Biochemist: The target is antitermination protein Q: MRDIQMVLNQWGAWASEGNSDVDWAPIAAGFKGLVPSTRKTRAQCCDDDGFAIDAAVLRLKKYNPYYFQLIVMHYIKASALRAMGTKLGISHNEVSKRLQAAEGFIEGVLAVSGVTLELDKCVQKEIINKVA

The starting minibinder is: SSDEEKMARARELAKKFGRRLSEMSGKDERSIANALWRNMRTTFLLYLAGMSLEEARELARKLGEGLFRKVLGYVDEELLDEAVDRFMEIVKS

Backbone model:
Amino acid sequence: MRDIQMVLNQWGAWASEGNSDVDWAPIAAGFKGLVPSTRKTRAQCCDDDGFAIDAAVLRLKKYNPYYFQLIVMHYIKASALRAMGTKLGISHNEVSKRLQAAEGFIEGVLAVSGVTLELDKCVQKEIINKVA
Amino acid sequence: SSDEEKMARARELAKKFGRRLSEMSGKDERSIANALWRNMRTTFLLYLAGMSLEEARELARKLGEGLFRKVLGYVDEELLDEAVDRFMEIVKS
């Protein structure tokens, strides 16, 4: 089972933090984590995962542009739910409800499209290392 | 379809300026083009989510300045202005 919030957090970090600290040498994936740290660094997805998630997010935009706006505000602009509610004129509980619906849509698109992310491999390794 | 067409045009633009920056720096063309395209894509997503054209232009320029400094060690103002103008033409189209 994919943790869509973790996926979108890494996508958002990749879309925002990687772009503001452009690595001139993304020749090897290992250099992406060496960006100067004048900003808070979050774990970032790789480029291939980011592009795949972009496609699902654009499908959300076609379905519901308001849900798309929430995804970008929360995961790329890192806006808190309360700030989003103030800007949109709705309660933060309603923002949370709508954001969860948007997240579910994206998760559904990824699932039915058969998308495999590099992120999925890391989660599976952690699960295998633990005994239930 | 219009968003997908704009994304494809932005990718071609990134390849064009990636080649120019690679020729000027001796650094890997594909890596530079991918960085440019990632910057353009993020800016376009923010614009689609409600960022103004003025804000999108300012962001594109800021990200471009960062890339130029990383790749060249300086900012070629005329080349940066050209790249930003060409990208904003795609955004507005």

Where do they meet?

Structural biologist: The binder's second helix lies across a largely helical surface of the target, including Trp14, Phe51, Leu58 and Phe68, with charges at Asp47, Asp54 and Lys61. The binder's first and third helices add contacts. Every structure and binding change we discuss is computed, not measured.

Biochemist: The binder's Ala35, in helix 2, has no consistent target contact. Is Ala35 to Ser predicted to strengthen its hold?

Structural biologist: No, predicted binding stays roughly where it was. The pose shifts, but serine only grazes the target's Val22. We keep the starting design.

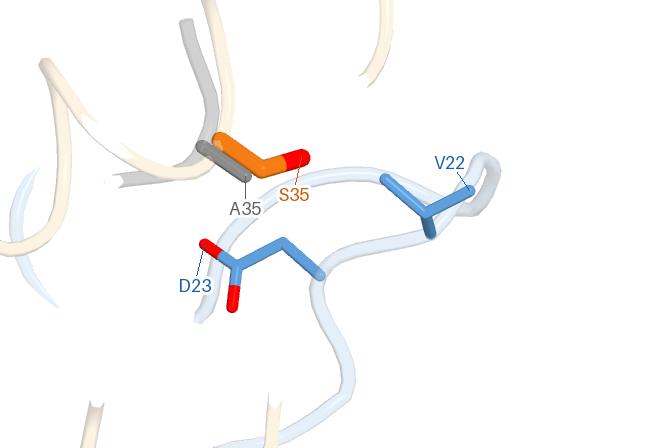
Ala35 to Ser near target Val22 and Asp23, with the old side chain gray, the new one orange and target residues blue. Each close-up shows one of several predicted models, with close polar atoms joined by dashes; a bond that most other predictions lack is treated as absent in the text.

Biochemist: Asp28, in a binder loop, also lacks a regular partner. Tell me what Asp28 to Glu does to computed affinity.

Structural biologist: Leaves it essentially unchanged. Glutamate finds no partner either, so alongside small contact changes elsewhere, there is no reason to keep it.

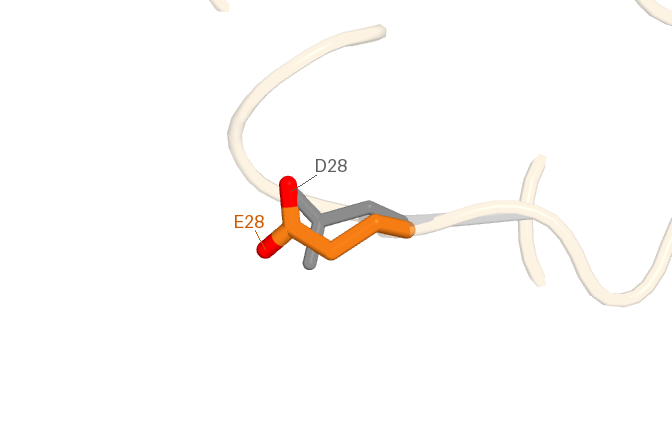
Asp28 to Glu, with the old binder overlaid on the new pose and no target residue close enough to draw.

Biochemist: The binder's Asn39, in helix 2, brushes the target's Asn19. Does Asn39 to Gln weaken or strengthen the modelled association?

Structural biologist: Strengthens it. The longer amide rests against the target's Trp24, and the pose shifts, bringing binder Leu59 and Leu63 onto target Phe31 and Ile27. That extra hydrophobic contact may explain the gain. This variant becomes the current lead.

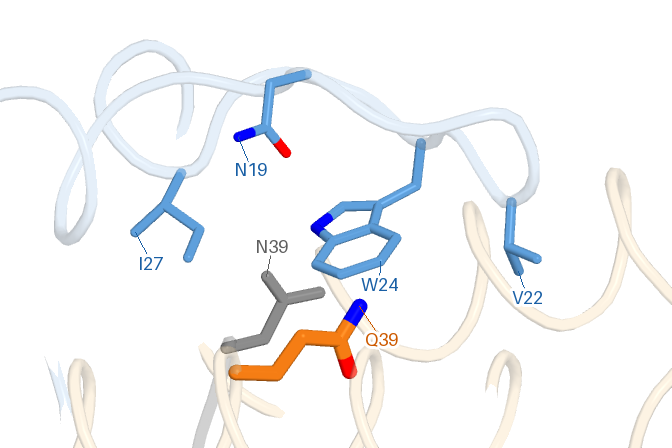
Asn39 to Gln among target Asn19, Val22, Trp24 and Ile27.

Biochemist: The binder's Lys62, in helix 3, makes no lasting contact. Say we engineered Lys62 to Glu. Predicted gain, loss, or no real change?

Structural biologist: No real change. Glutamate meets the target's Phe31, which offers it no complementary charge, and contacts come and go elsewhere. Lysine stays.

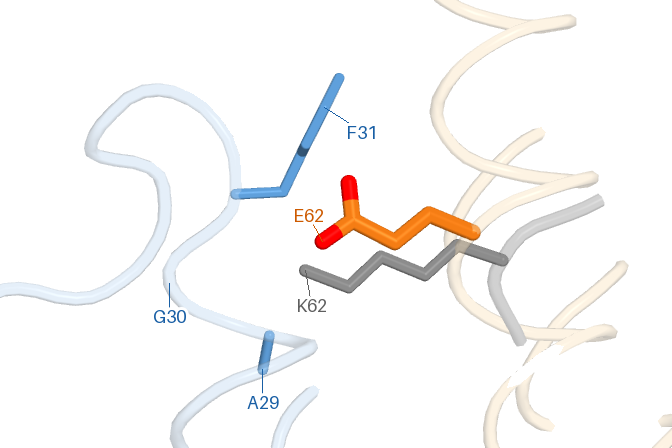
Lys62 to Glu beside target Ala29, Gly30 and Phe31.

Biochemist: The binder's Ala49, in helix 2, sits against target Val72 and hydrogen-bonds through its backbone to Gln69. Is the target expected to be bound less tightly after Ala49 to Lys?

Structural biologist: Yes, far less tightly, by prediction. No reliable bound arrangement emerges, so I can't describe new contacts. A long, charged side chain may not fit where the helix approaches so closely. Alanine stays.

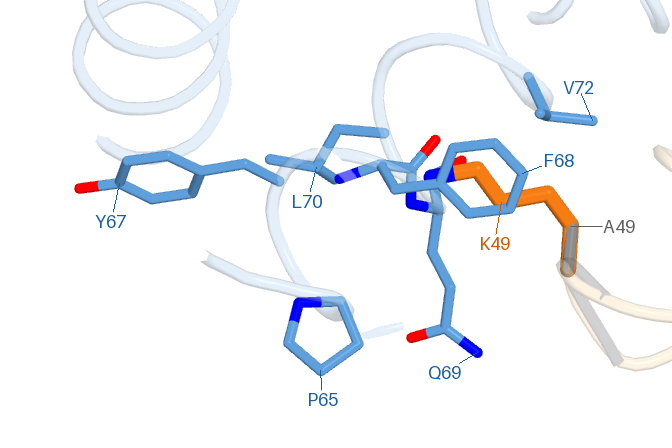
Ala49 to Lys, overlaid on the earlier pose near target Phe68, Gln69 and Val72.

Biochemist: The binder's Arg41, in helix 2, lies against target Trp14, Phe51 and Asp54, forming a salt bridge with the last. Does Arg41 to Tyr strengthen predicted binding?

Structural biologist: No, predicted binding gets much weaker. Tyrosine touches the target's Trp11 and hydrogen-bonds to Asp54, but the salt bridge and the Trp14 and Phe51 contacts disappear. A bulky, rigid ring may sit awkwardly here. The current lead stands.

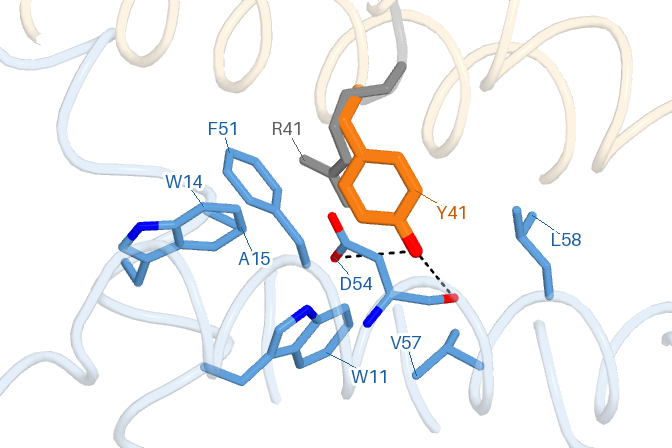
Arg41 to Tyr among target Trp11, Trp14, Phe51 and Asp54.

Biochemist: The binder's Arg38, a turn earlier, leans on target Trp14 and hydrogen-bonds to its backbone. What does Arg38 to Val do to computed affinity?

Structural biologist: Lowers it. Valine scarcely reaches the target's Trp14 and Ala15, and its side chain cannot hydrogen-bond. Losing both reach and polarity probably accounts for the drop, and we keep arginine.

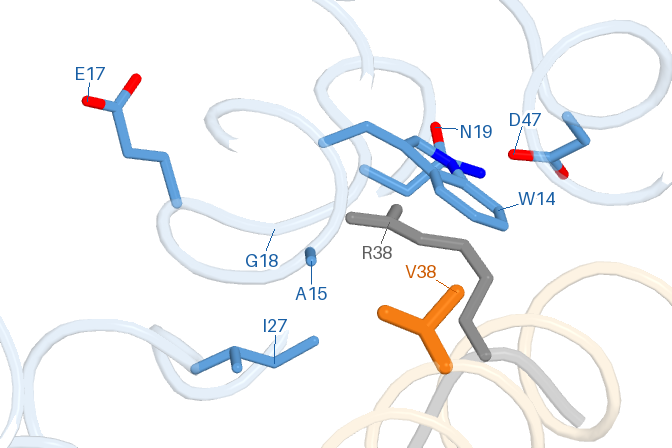
Arg38 to Val near target Trp14, Ala15, Gly18 and Asp47.

Biochemist: The binder's Leu45, also in helix 2, contacts target Phe68 and Ile76. Does Leu45 to Phe weaken or strengthen the modelled association?

Structural biologist: Strengthens it. The ring touches the target's Trp11, Asp54, Val57, Leu58 and Phe68. It seems to fill a mostly hydrophobic pocket that leucine only partly occupied. Phe45 joins Gln39 in the current lead.

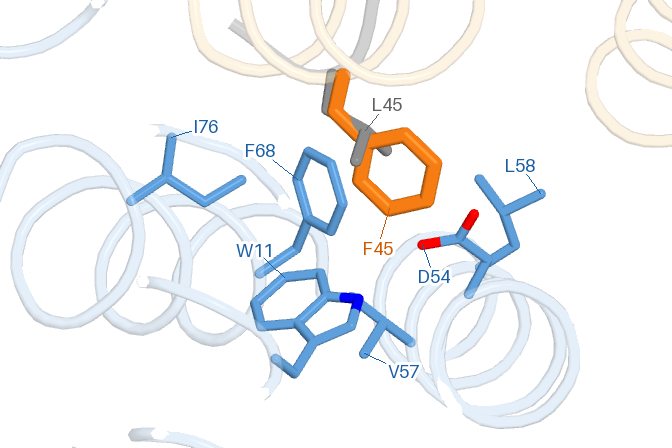
Leu45 to Phe among target Trp11, Asp54, Val57, Leu58, Phe68 and Ile76.

Biochemist: In this lead, the binder's Arg38 has its Trp14 contacts, touches target Gly18 and forms a salt bridge with Asp47. Say we engineered Arg38 to Tyr. What's the prediction?

Structural biologist: A large loss. Tyrosine hydrogen-bonds to the target's Trp14 and Asp47 and lies against Trp14, Gly18 and Asn19, yet those contacts evidently don't compensate. Like valine, it lacks arginine's charge and flexibility, which may be what matters. Arginine stays.

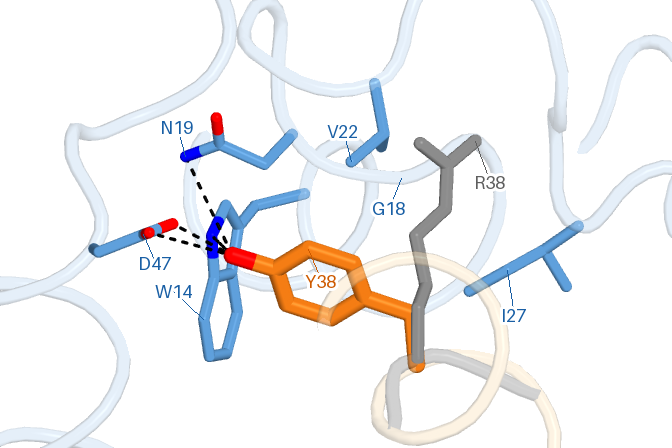
Arg38 to Tyr near target Trp14, Gly18, Asn19 and Asp47, with the old binder overlaid on the new pose.

Biochemist: The binder's Phe45 occupies that pocket between target Trp11 and Phe68. Should we expect looser binding after Phe45 to Tyr?

Structural biologist: Yes, much looser in the prediction. Tyrosine keeps most pocket contacts and hydrogen-bonds to the target's Asp54, but loses Val57, while binder Arg41 stops resting against Asp54. The hydroxyl may be costly to bury, or may disturb its neighbor. We keep phenylalanine.

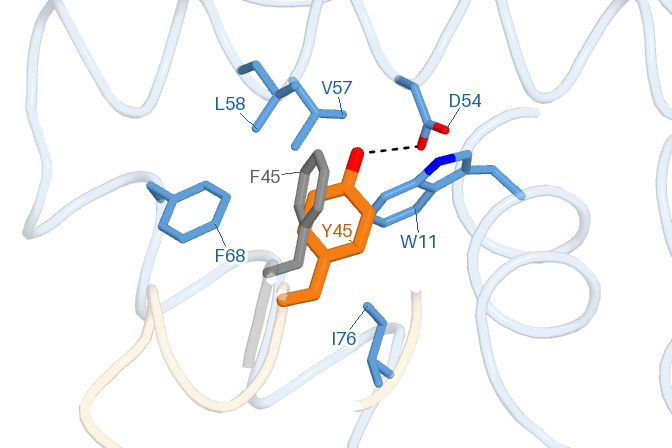
Phe45 to Tyr among target Trp11, Asp54, Val57, Leu58 and Phe68.

Biochemist: With the same ring and pocket as our starting point, does Phe45 to Ile strengthen the predicted hold?

Structural biologist: No, it is predicted to be far weaker. Isoleucine contacts only the target's Phe68. Being hydrophobic apparently isn't enough without the size and shape to span the pocket. The current lead is unchanged.

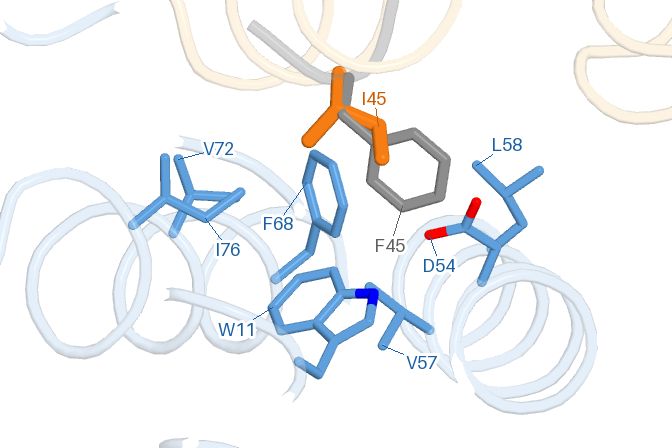
Phe45 to Ile near target Trp11, Leu58, Phe68 and Ile76.

Biochemist: The binder's Arg41 now touches target Trp14 and Asp54 and retains its salt bridge. Tell me what Arg41 to Thr does to computed affinity.

Structural biologist: Raises it. Threonine rests against the target's Asp54, and the pose shifts. Binder Leu59 and Lys62 meet target Ile27, and binder Leu63 meets Asn19, though Arg38 loses its hydrogen bond to the target's Trp14 backbone. A compact polar residue may let the binder settle better, so the salt bridge looks dispensable here. Thr41 enters the current lead.

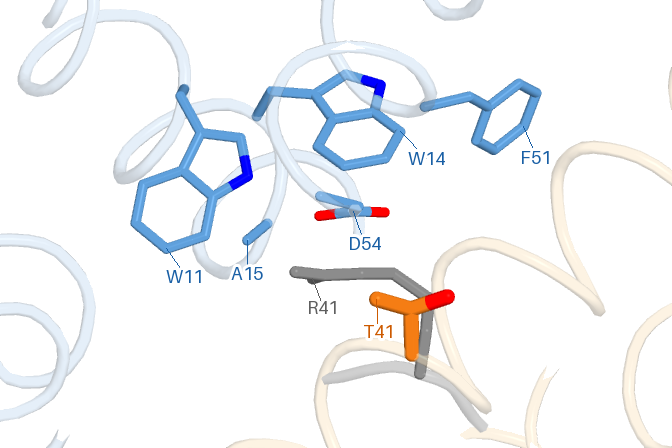
Arg41 to Thr near target Trp11, Trp14, Phe51 and Asp54.

Biochemist: The binder's Gln39 now only skims target Asn19, while Thr41 touches Asp54. Does Gln39 to Arg together with Thr41 to Val weaken or strengthen the modelled association?

Structural biologist: Weakens it greatly. Arg39 finds no stable partner, and Val41 hardly meets the target's Asp54. The pose moves, costing binder Arg38 its contacts with target Gly18 and binder Asp3 its salt bridge with Lys61, though others form. Valine lacks a hydroxyl to offer the aspartate, but either substitution could be responsible. Neither is kept.

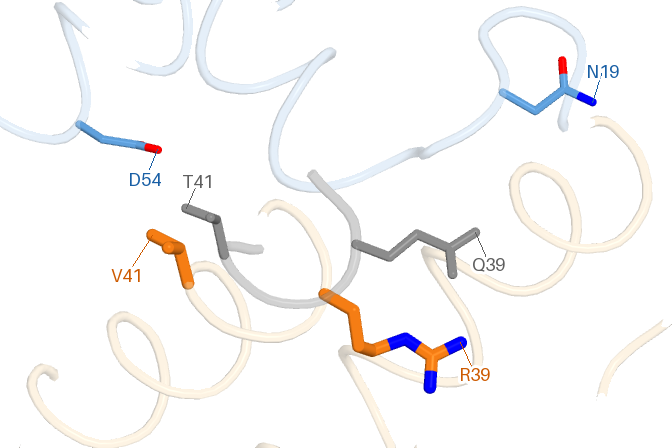
Gln39 to Arg and Thr41 to Val, with target Asn19 and Asp54.

Biochemist: In binder helix 2, Leu46 touches target Lys77 and Ala49 touches Val72. Say we engineered Leu46 to Met and Ala49 to Asn. Predicted gain, loss, or neither?

Structural biologist: A loss. Both keep those partners, and methionine adds the target's Leu34, while binder Leu63 leaves target Val22. The contacts don't clearly explain it. Crowding at position 49 would fit the lysine result, but this pair can't establish that. Both are dropped.

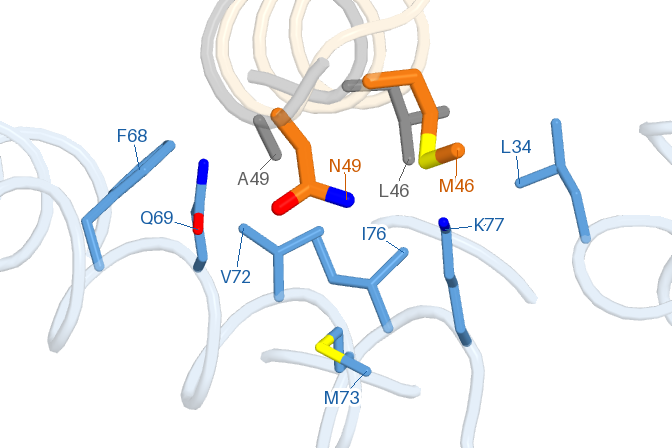
Leu46 to Met and Ala49 to Asn near target Leu34, Val72 and Lys77.

Biochemist: The binder's Gln39 still skims target Asn19, and Phe45 fills its pocket. Is the target predicted to be held less tightly after Gln39 to Asn with Phe45 to Arg?

Structural biologist: Yes, far less tightly. Asn39 makes no consistent contact. Arg45 forms a salt bridge with the target's Asp54 and touches Leu58 and Phe68, but loses Trp11 and Val57. I suspect the charge suits this greasy pocket poorly, although the substitutions aren't separated. The current lead stands.

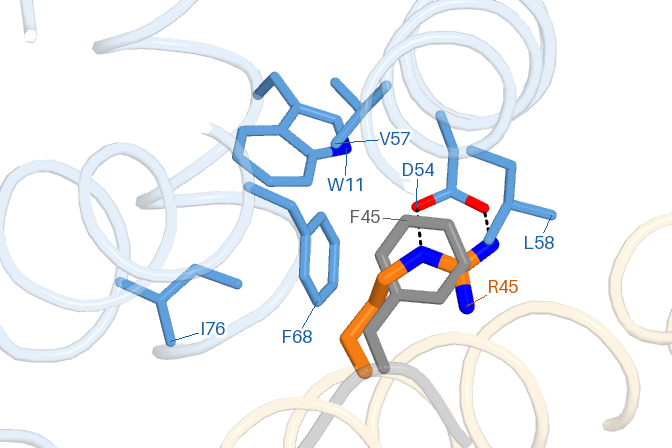
Phe45 to Arg among target Trp11, Asp54, Val57, Leu58 and Phe68.

Biochemist: The binder's Trp37, in helix 2, lies against target Phe51, and Gln39 remains beside Asn19. Does Trp37 to Phe with Gln39 to Asn strengthen predicted binding?

Structural biologist: Yes, it does. Phe37 preserves the aromatic contact with the target's Phe51, and Asn39 hydrogen-bonds to Asn19. Binder Asn34 also gains a hydrogen bond to target Asp47, although binder Thr41 and Leu63 each lose a contact. The new hydrogen bonds may help, but neither substitution can take sole credit. Both go into the current lead, restoring the original residue at 39.

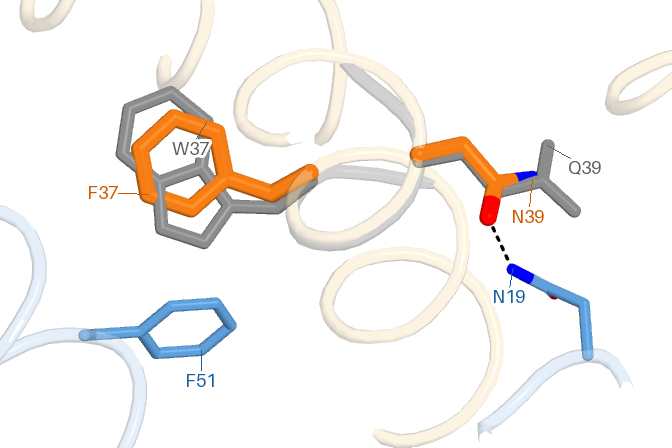
Trp37 to Phe and Gln39 to Asn, with target Phe51 and Asn19.

Biochemist: The binder's Phe45 now contacts target Trp11, Asp54, Val57, Leu58, Phe68 and Ile76. What does Phe45 to Glu do to computed affinity?

Structural biologist: Lowers it sharply, and the prediction yields no trustworthy pose. Burying a negative charge among hydrophobic residues and beside the target's Asp54 would plausibly be very costly. Phenylalanine stays.

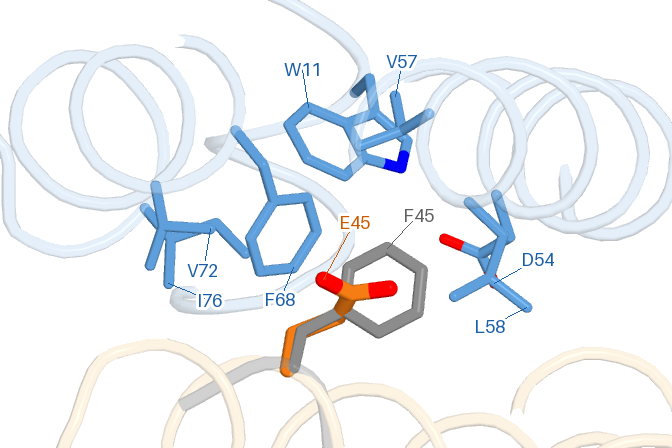
Phe45 to Glu, overlaid on the earlier pose near target Trp11, Asp54, Leu58 and Phe68.

Biochemist: Which design comes out best overall?

Structural biologist: The one carrying Trp37 to Phe, Arg41 to Thr and Leu45 to Phe. It is predicted to bind far better than the starting design, with a confidently modelled interface.

Its sequence is: SSDEEKMARARELAKKFGRRLSEMSGKDERSIANALFRNMTTTFFLYLAGMSLEEARELARKLGEGLFRKVLGYVDEELLDEAVDRFMEIVKS

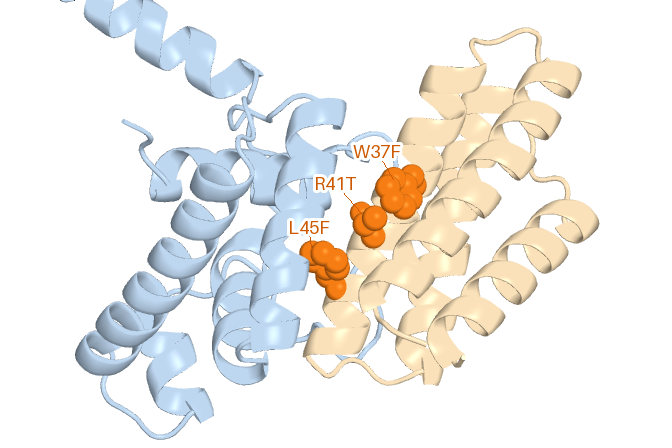
The final complex, with the target pale blue, the binder pale orange and side chains that differ from the start as orange spheres.

Biochemist: So what does this target want from a binder?

Structural biologist: The predictions favor an interface built on helix 2, with phenylalanine at binder position 45 filling the pocket around target Trp11, Val57, Leu58 and Phe68. They favor arginine at 38, reaching the target's Trp14, Gly18 and Asp47, and compact, polar threonine at 41, which hydrogen-bonds to Asp54 in the final model.

Around that core, the favored designs have an aromatic ring at 37 against target Phe51, an amide at 39, with the choice apparently depending on context, and small alanine at 49 against Val72. Binder Asp3 adds a salt bridge to target Lys61, and Leu59 and Leu63 cover the target's loop at Ile27 and Trp24. The substitutions tried at 28, 35 and 62 matter little.

The predictions argue against smaller aliphatic, hydroxyl-bearing or charged residues at 45, valine or tyrosine at 38, tyrosine at 41 and lysine at 49. A new hydrogen bond or salt bridge seems worth little here if it comes at the expense of fit.